# Designing a minibinder for an HD domain-containing protein

The target is an HD domain-containing protein from the Terrabacteria group.

Target sequence: VPDSSLCKKATELVLELSPKFLFNHCLRTYKFGGLLAQREAMKFDPELFYLGAIFHDLGLTERCDHGHSFEVDSANAADEFLTHHGYPKEKIDIVREAIVLHTSVLAEEKQPEIALVHFGAGFDVGAFH

Starting binder: SRRFYREFIREMKPITVGALSFFARQGDKDARELLRVFNMLFELNAESRKELLEELKKKNPKVYEFAMKILKIIHEEYRRRLRRRQ

The predicted pose of the binder on its target:
């Protein structure tokens, strides 16, 4: 977890709303994406990457399911939280895009934080089949 | 092989999610819960999928039984395609 008050508060919210196994998947998304970034010597903003990873499945929770695709519901929940905490709009847009695209190969060509959420989530699903 | 399985799941995910979304949009609360369950199943690794299903069985046995019936259909189709490949 990055050493930032915002990331700690985001973690607390996601842990509160998510079943343990889903929260752990989101945390492993960050860990696996971070390992890939280290191996590839990628530069990235740890806070943006973490926020994308930790929020990316929040739309699968009862509280955050509003009947859109779970990717969109997750992004909207993240946006609401980040807006409430005064996070800059440009950064919120990056986090939203990382979440919306995390199941899509289109994420691979985006900035590092977006690509890393995609790779980390995909690696977690694939590594343990 | 792993590639054959992954391609099968890529095909089955939108079919399963699409069908459940159709019924969920009509207000079927069991279908709405099933939709969340199946989106999670497709998002999670095998250990987490087992934990999800164990929790579901305890908290909502009716939805669990529907989930298991759907999983059986998916698994039977996978086995059928695997046999044709051989």
């Amino acid at each position: 977890v990055p050493d930032s008050s915002l990331c700690k508060k985001a973690t607390e919210l996601v842990l509160e709303l998510s079943p343990k196994f889903l929260f752990n998947h989101c945390l492993r998304t960050y860990k696996f994406g971070g390992l890939l970034a280290q191996r590839e010597a990628m530069k990235f903003d740890p806070e943006l990457f973490y926020l994308g990873a930790i929020f990316h499945d929040l739309g699968l929770t009862e509280r955050c399911d509003h009947g859109h695709s779970f990717e969109v519901d997750s992004a909207n929940a993240a946006d609401e939280f980040l807006t409430h905490h005064g996070y800059p709009k440009e950064k919120i847009d990056i986090v939203r895009e990382a979440i919306v695209l995390h199941t899509s190969v289109l994420a691979e060509e985006k900035q590092p934080e977006i690509a890393l959420v995609h790779f980390g989530a995909g690696f977690d699903v694939g590594a343990f089949h | 092989s792993r590639r054959f399985y992954r391609e099968f799941i890529r095909e089955m995910k939108p079919i399963t999610v699409g069908a459940l979304s159709f019924f969920a949009r009509q207000g079927d609360k069991d279908a709405r819960e099933l939709l969340r369950v199946f989106n999670m199943l497709f998002e999670l690794n095998a250990e987490s999928r087992k934990e999800l299903l164990e929790e579901l069985k305890k908290k909502n046995p009716k939805v669990y039984e529907f989930a298991m019936k759907i999983l059986k259909i998916i698994h039977e189709e996978y086995r059928r395609r695997l046999r044709r490949r051989q």

All structures and binding outcomes here come from computer prediction, not from lab measurement.

## Helices 2 and 3 of the binder

On binder helix 3, R49 grazes target H129 and L52 rests against target F21. What is your call on R49→L with L52→D: keep, cut or indifferent?

Prediction: Cut; binding worsens, and the start remains the current lead. The mutant has no reliable placement on the target. A charge beside F21's nonpolar ring may be costly, though either swap could be responsible.

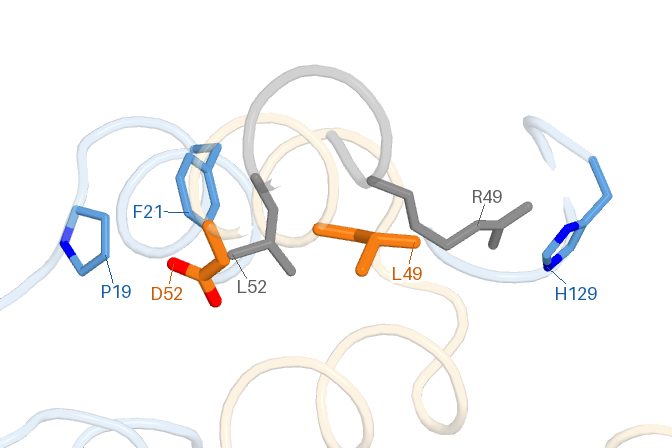
R49→L and L52→D overlaid on the earlier pose near target P19, F21 and H129, with old side chains gray, new ones orange and target residues blue. These views use one predicted model apiece and draw its polar contacts as dashes; only those that persist from model to model count as bonds in the text.

Binder E43, on helix 2, hydrogen-bonds to target H102 and lies against F70 and the like-charged D57. Binder E55, on helix 3, touches target F21. Does the binder bind better with E43→P and E55→D?

Prediction: No, far worse, with no dependable pose. Proline may distort the helix and lose the hydrogen bond, while the shorter aspartate may fall short of F21.

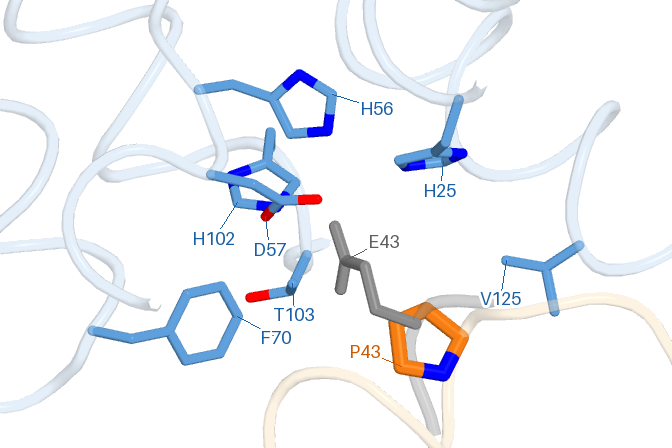
E43→P overlaid on the earlier pose near target D57, F70 and H102.

Binder S48, on helix 3, only brushes target F21 and R28. Is S48→D a help, a hindrance or neither?

Prediction: A large help, and this mutant becomes the current lead. D48 sits against F21 and forms a salt bridge with R28. In this design, that attraction probably outweighs the like charge of nearby target D124.

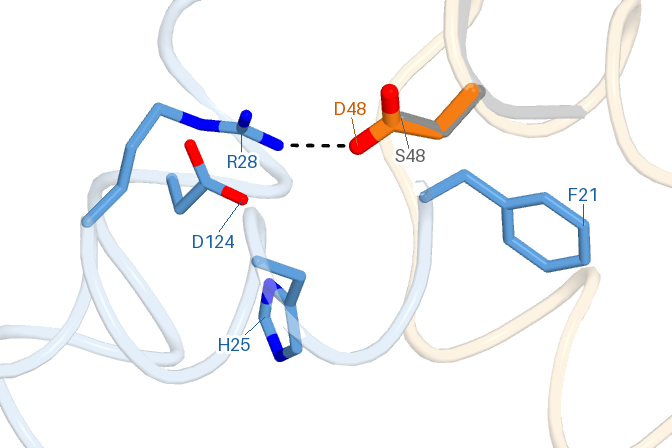
S48→D with target F21, H25, R28 and D124.

Binder N39, on helix 2, lies against target L60 and F70, while E47, on helix 3, has no steady partner. Where does the mutant with N39→R and E47→R land relative to the current lead?

Prediction: Far below it, without a trustworthy pose. A long, charged arginine may fit poorly against L60 and F70, but the charge reversal at 47 could also matter.

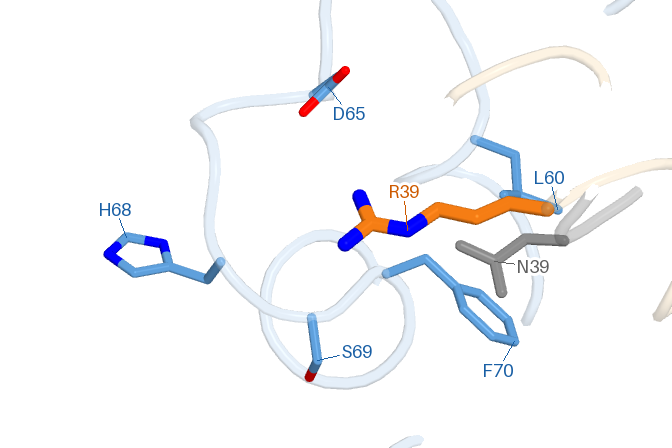
N39→R with target L60, D65 and F70.

## The loop and its flanking helices

Binder L44, in the loop between helices 2 and 3, nestles against target F21 and H25. Keep, cut or indifferent on L44→V?

Prediction: Cut; binding worsens sharply. V44 touches the same residues, and binder E43 even gains a hydrogen bond to target H56, so the contacts do not explain the drop. Valine's shorter, branched shape may fit less snugly.

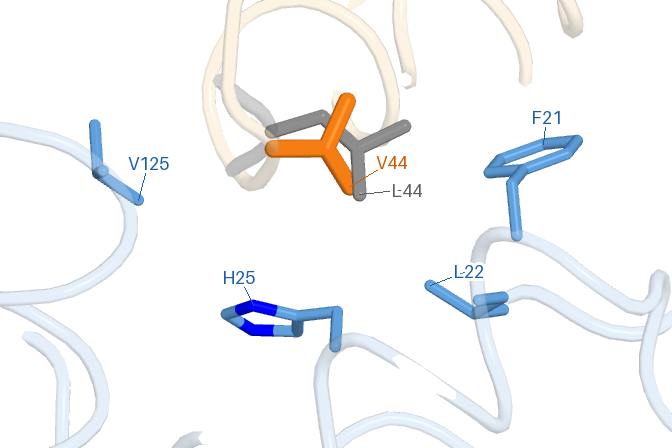
L44→V with target F21, L22, H25 and V125.

Binder R32, on helix 2, makes a salt bridge and a backbone hydrogen bond with target D65, and binder D48 pairs with target R28. Is binding better with R32→E and D48→N?

Prediction: No, far worse. The binder adopts a different pose in which neither new residue holds a steady contact. Losing salt bridges on both helices is a plausible cause, though their shares cannot be separated.

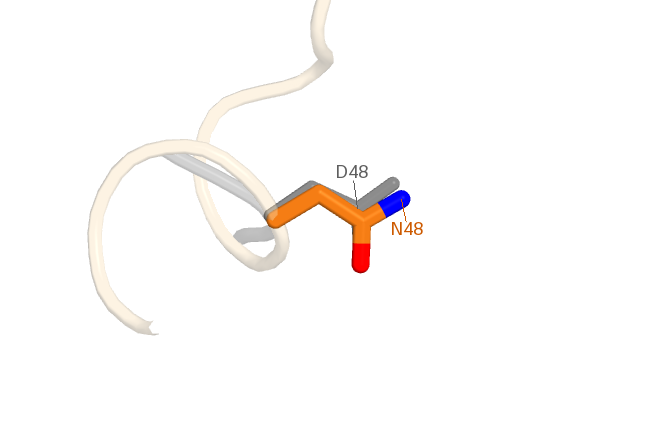
D48→N, with the earlier binder overlaid on the new pose and no target residue close enough to draw.

Binder L44 still sits against target F21 and H25. What is your verdict on L44→Y: help, hindrance or neither?

Prediction: A large hindrance, leaving the binder's position uncertain. With both a smaller and a larger side chain faring badly, this site appears selective for leucine's shape.

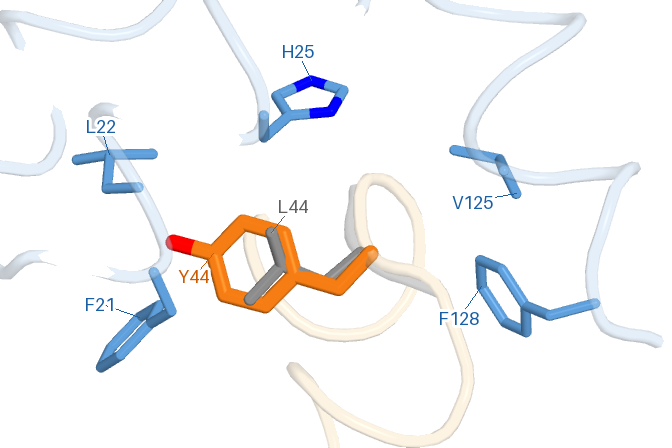
L44→Y with target F21, L22, H25, V125 and F128.

Binder E55 leans on target F21. Where does E55→M land against the current lead?

Prediction: Far below it, and no convincing complex emerges. A flexible nonpolar chain beside F21 is apparently not enough, though there are no reliable contacts to show why.

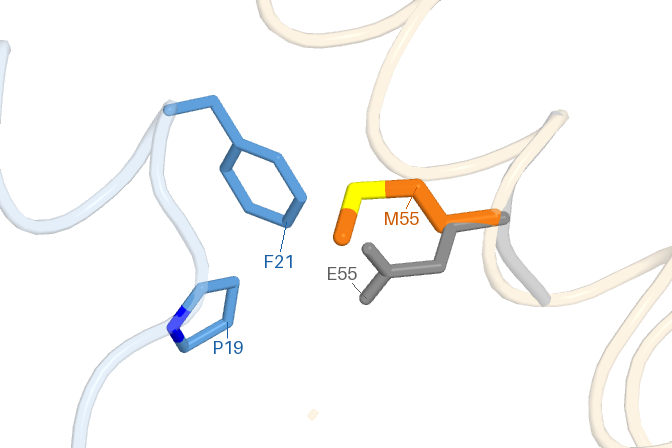
E55→M overlaid on the earlier pose near target P19 and F21.

## Helix 1 and the central contacts

Binder R25, on helix 1, makes no lasting contact with the target. Your call on R25→K: keep, cut or indifferent?

Prediction: Indifferent; binding is about flat, and the current lead stays. K25 also has no steady partner, and binder Y5 loses touch with target H129. Keeping the charge at an unengaged position probably changes little.

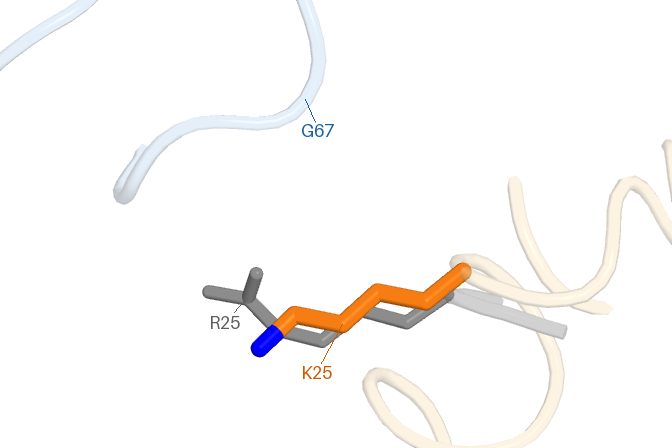
R25→K with target G67.

Binder E43 touches target F70 and hydrogen-bonds to H102, with its negative charge close to D57. Binder E55 touches target F21. Does the binder bind better with E43→Q and E55→W?

Prediction: Yes, better, and both swaps enter the current lead. Q43 keeps F70 and hydrogen-bonds to both D57 and H102, while W55 covers P19 as well as F21. Binder M40 trades target F21 for L22, R32 settles against target D65, and Y5 leaves target H129. The amide probably turns repulsion into attraction, and tryptophan offers a broad face to the target's rings, but neither swap can take sole credit.

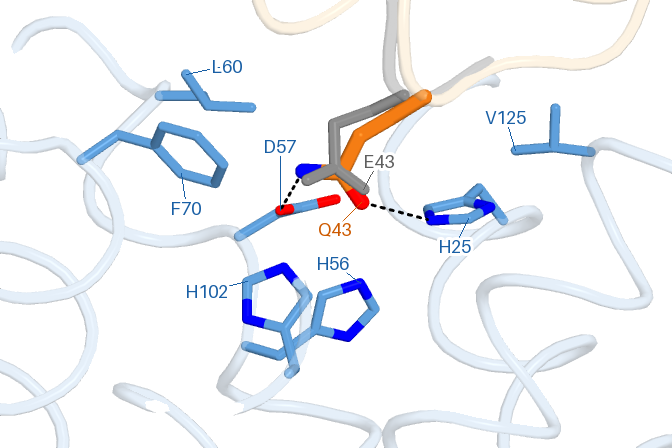
E43→Q with target H56, D57, F70 and H102.

## The contacts around target F21

Binder R32 holds target D65 through a salt bridge, a hydrogen bond and packing, while binder L52 touches target F21. Are R32→L and L52→K a help, a hindrance or neither?

Prediction: A large hindrance, with no well-defined pose. Leucine cannot replace arginine's polar bonds, and lysine brings charge toward F21. Either could explain the loss.

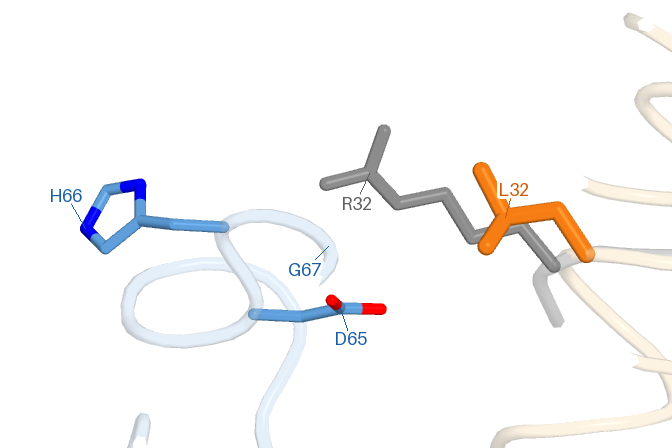
R32→L overlaid on the earlier pose near target D65, H66 and G67.

Binder A46, at the start of helix 3, skims target F128, and L52 lies against target F21. Where does the mutant with A46→S and L52→N land?

Prediction: Far below the current lead, again without a reliable placement. Every mutant so far with a polar residue at 52 has lost ground. That suggests a nonpolar preference, although each carries a second swap.

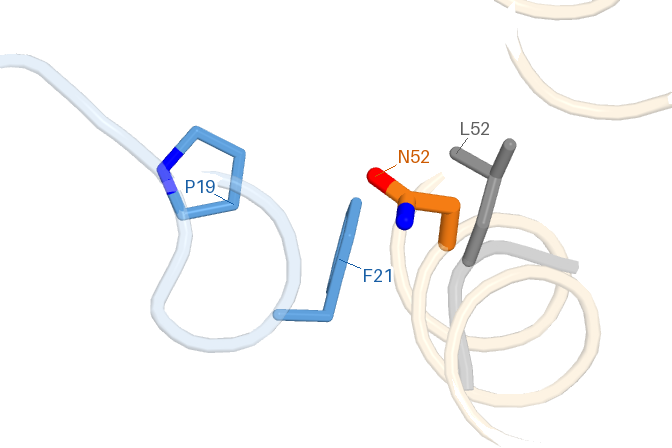
L52→N overlaid on the earlier pose near target P19 and F21.

On helix 3, binder A46 and K59 only graze target F128 and E62, respectively. Keep, cut or indifferent on A46→L with K59→F?

Prediction: Indifferent; binding hardly moves, so neither is carried forward. The new side chains find no steady partners, which probably makes their bulk irrelevant. Binder Q43 packs against target D57, while R32 loses its packing against target D65.

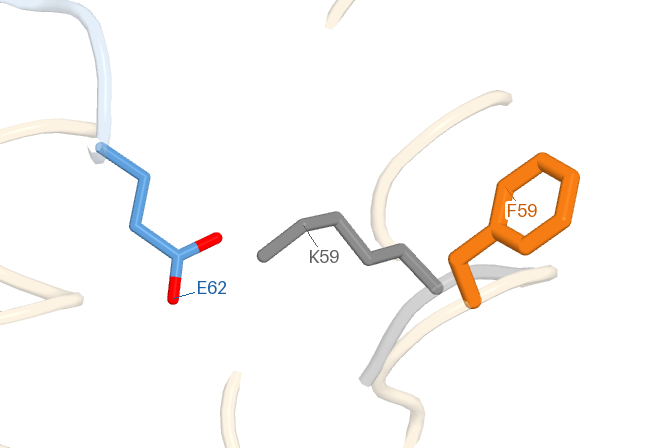
K59→F with target E62.

Binder L52 touches target F21, whereas H75, on helix 4, has no steady target contact. Does binding improve with L52→A and H75→A?

Prediction: Yes, it improves, and this mutant becomes the current lead. A52 still touches F21, and A75 stays unengaged. Binder M40 regains F21, Q43 packs against target D57, and R6 hydrogen-bonds to the backbone of target H129, though R32 loses its packing against D65. Alanine at 52 may let the helices seat more closely, but an indirect effect from 75 is also possible.

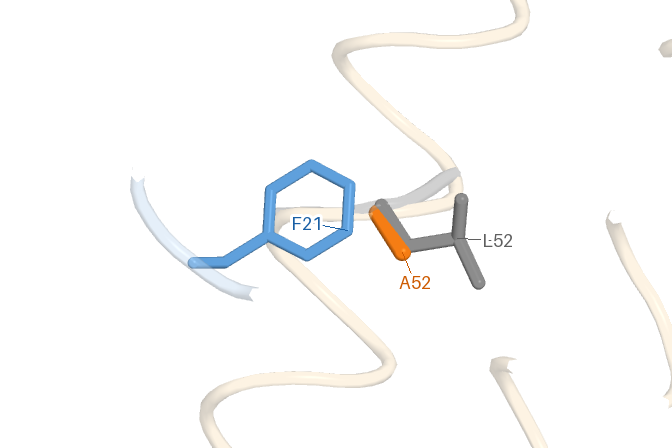
L52→A with target F21.

Binder W55 spans target P19 and F21. Your verdict on W55→L: help, hindrance or neither?

Prediction: A large hindrance, and the pose becomes uncertain. Leucine, like methionine earlier, probably cannot supply what a broad, flat ring does here. Since glutamate also supports a pose, hydrophobicity alone is a poor guide.

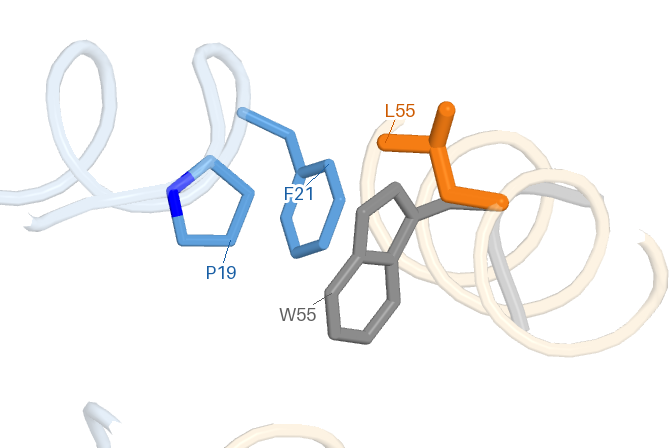
W55→L overlaid on the earlier pose near target P19 and F21.

Binder F42, on helix 2, brushes target V125. Binder D48 touches target F21 and pairs with R28, close to the like-charged D124. Where does the mutant with F42→Y and D48→S land?

Prediction: On par with the current lead, which stays. Y42 still only brushes V125, and S48 hydrogen-bonds to R28. Binder R2 gains contact with target G126, while R6 loses its bond to H129 and Q43 its packing against D57. The salt bridge seems dispensable in this setting, perhaps because serine still engages R28 and avoids repelling D124.

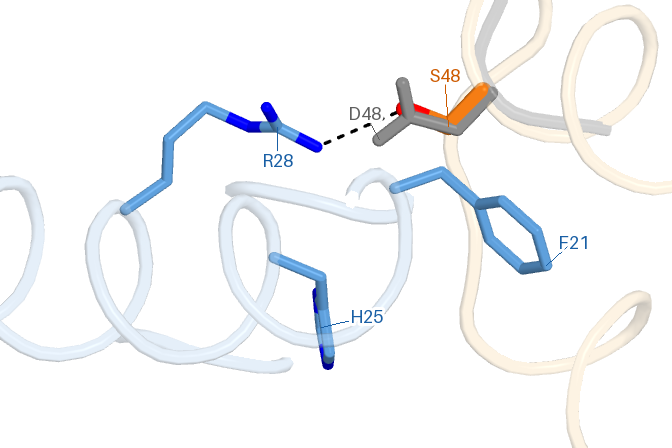
D48→S with target F21, H25 and R28.

Binder L44 rests on target F21 and H25, and A52 also meets F21. Keep, cut or indifferent on L44→I with A52→V?

Prediction: Cut; binding worsens, although both residues keep their partners. Binder R2 takes over target H129 from R6, which also leaves A127. Binder N45 touches target F128, and Q43 loses its packing against D57. These shifts give no clear cause, but both new side chains branch next to the backbone and may fit awkwardly around F21.

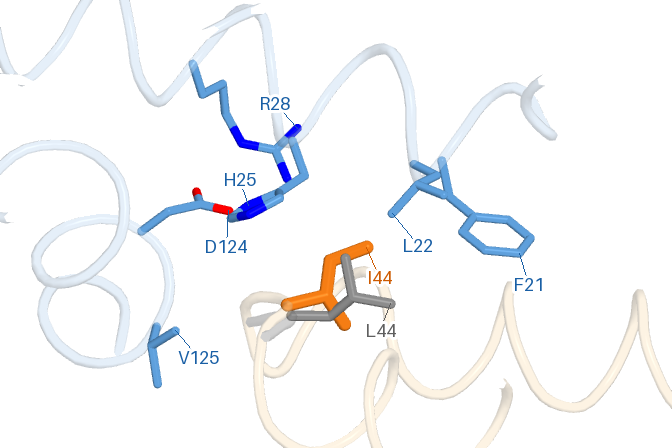
L44→I with target F21, L22, H25 and V125.

## What this target wants from a binder

The best design carries E43→Q, S48→D, L52→A, E55→W and H75→A. It is predicted to bind far better than the start, with a confidently modelled interface.

Final binder: SRRFYREFIREMKPITVGALSFFARQGDKDARELLRVFNMLFQLNAEDRKEALEWLKKKNPKVYEFAMKILKIIAEEYRRRLRRRQ

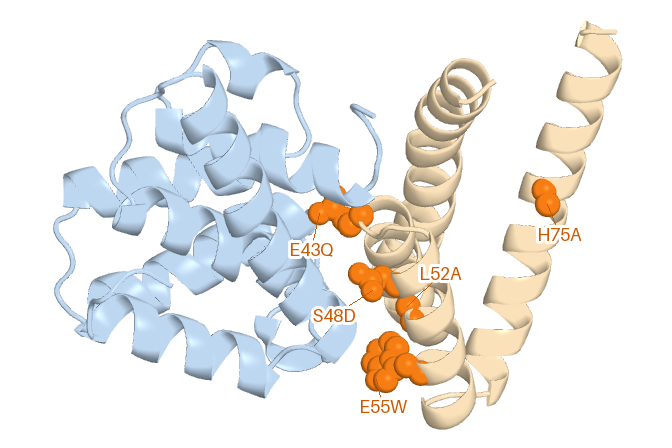
The final complex, with the target pale blue, the binder pale orange and side chains that differ from the start shown as orange spheres.

The predictions favor a close fit around target F21, which binder M40, L44, D48, E51, A52 and W55 all touch. They favor leucine at 44, a small nonpolar residue at 52, and tryptophan at 55 reaching target P19.

Around that patch, they favor complementary polar groups: a neutral amide at binder 43 for target D57 and H102, and aspartate at 48 for target R28, with serine tolerated in one later mutant. The best model also keeps binder R32 and R36 paired with target D65, N39 against L60 and F70, and R6 beside A127 and H129.

The clearest swaps to avoid, each predicted to hurt on its own, are valine or tyrosine at 44 and methionine or leucine at 55. Paired swaps also argue, less firmly, against polar residues at 52, proline at 43, arginine at 39 and removing the positive charge at 32.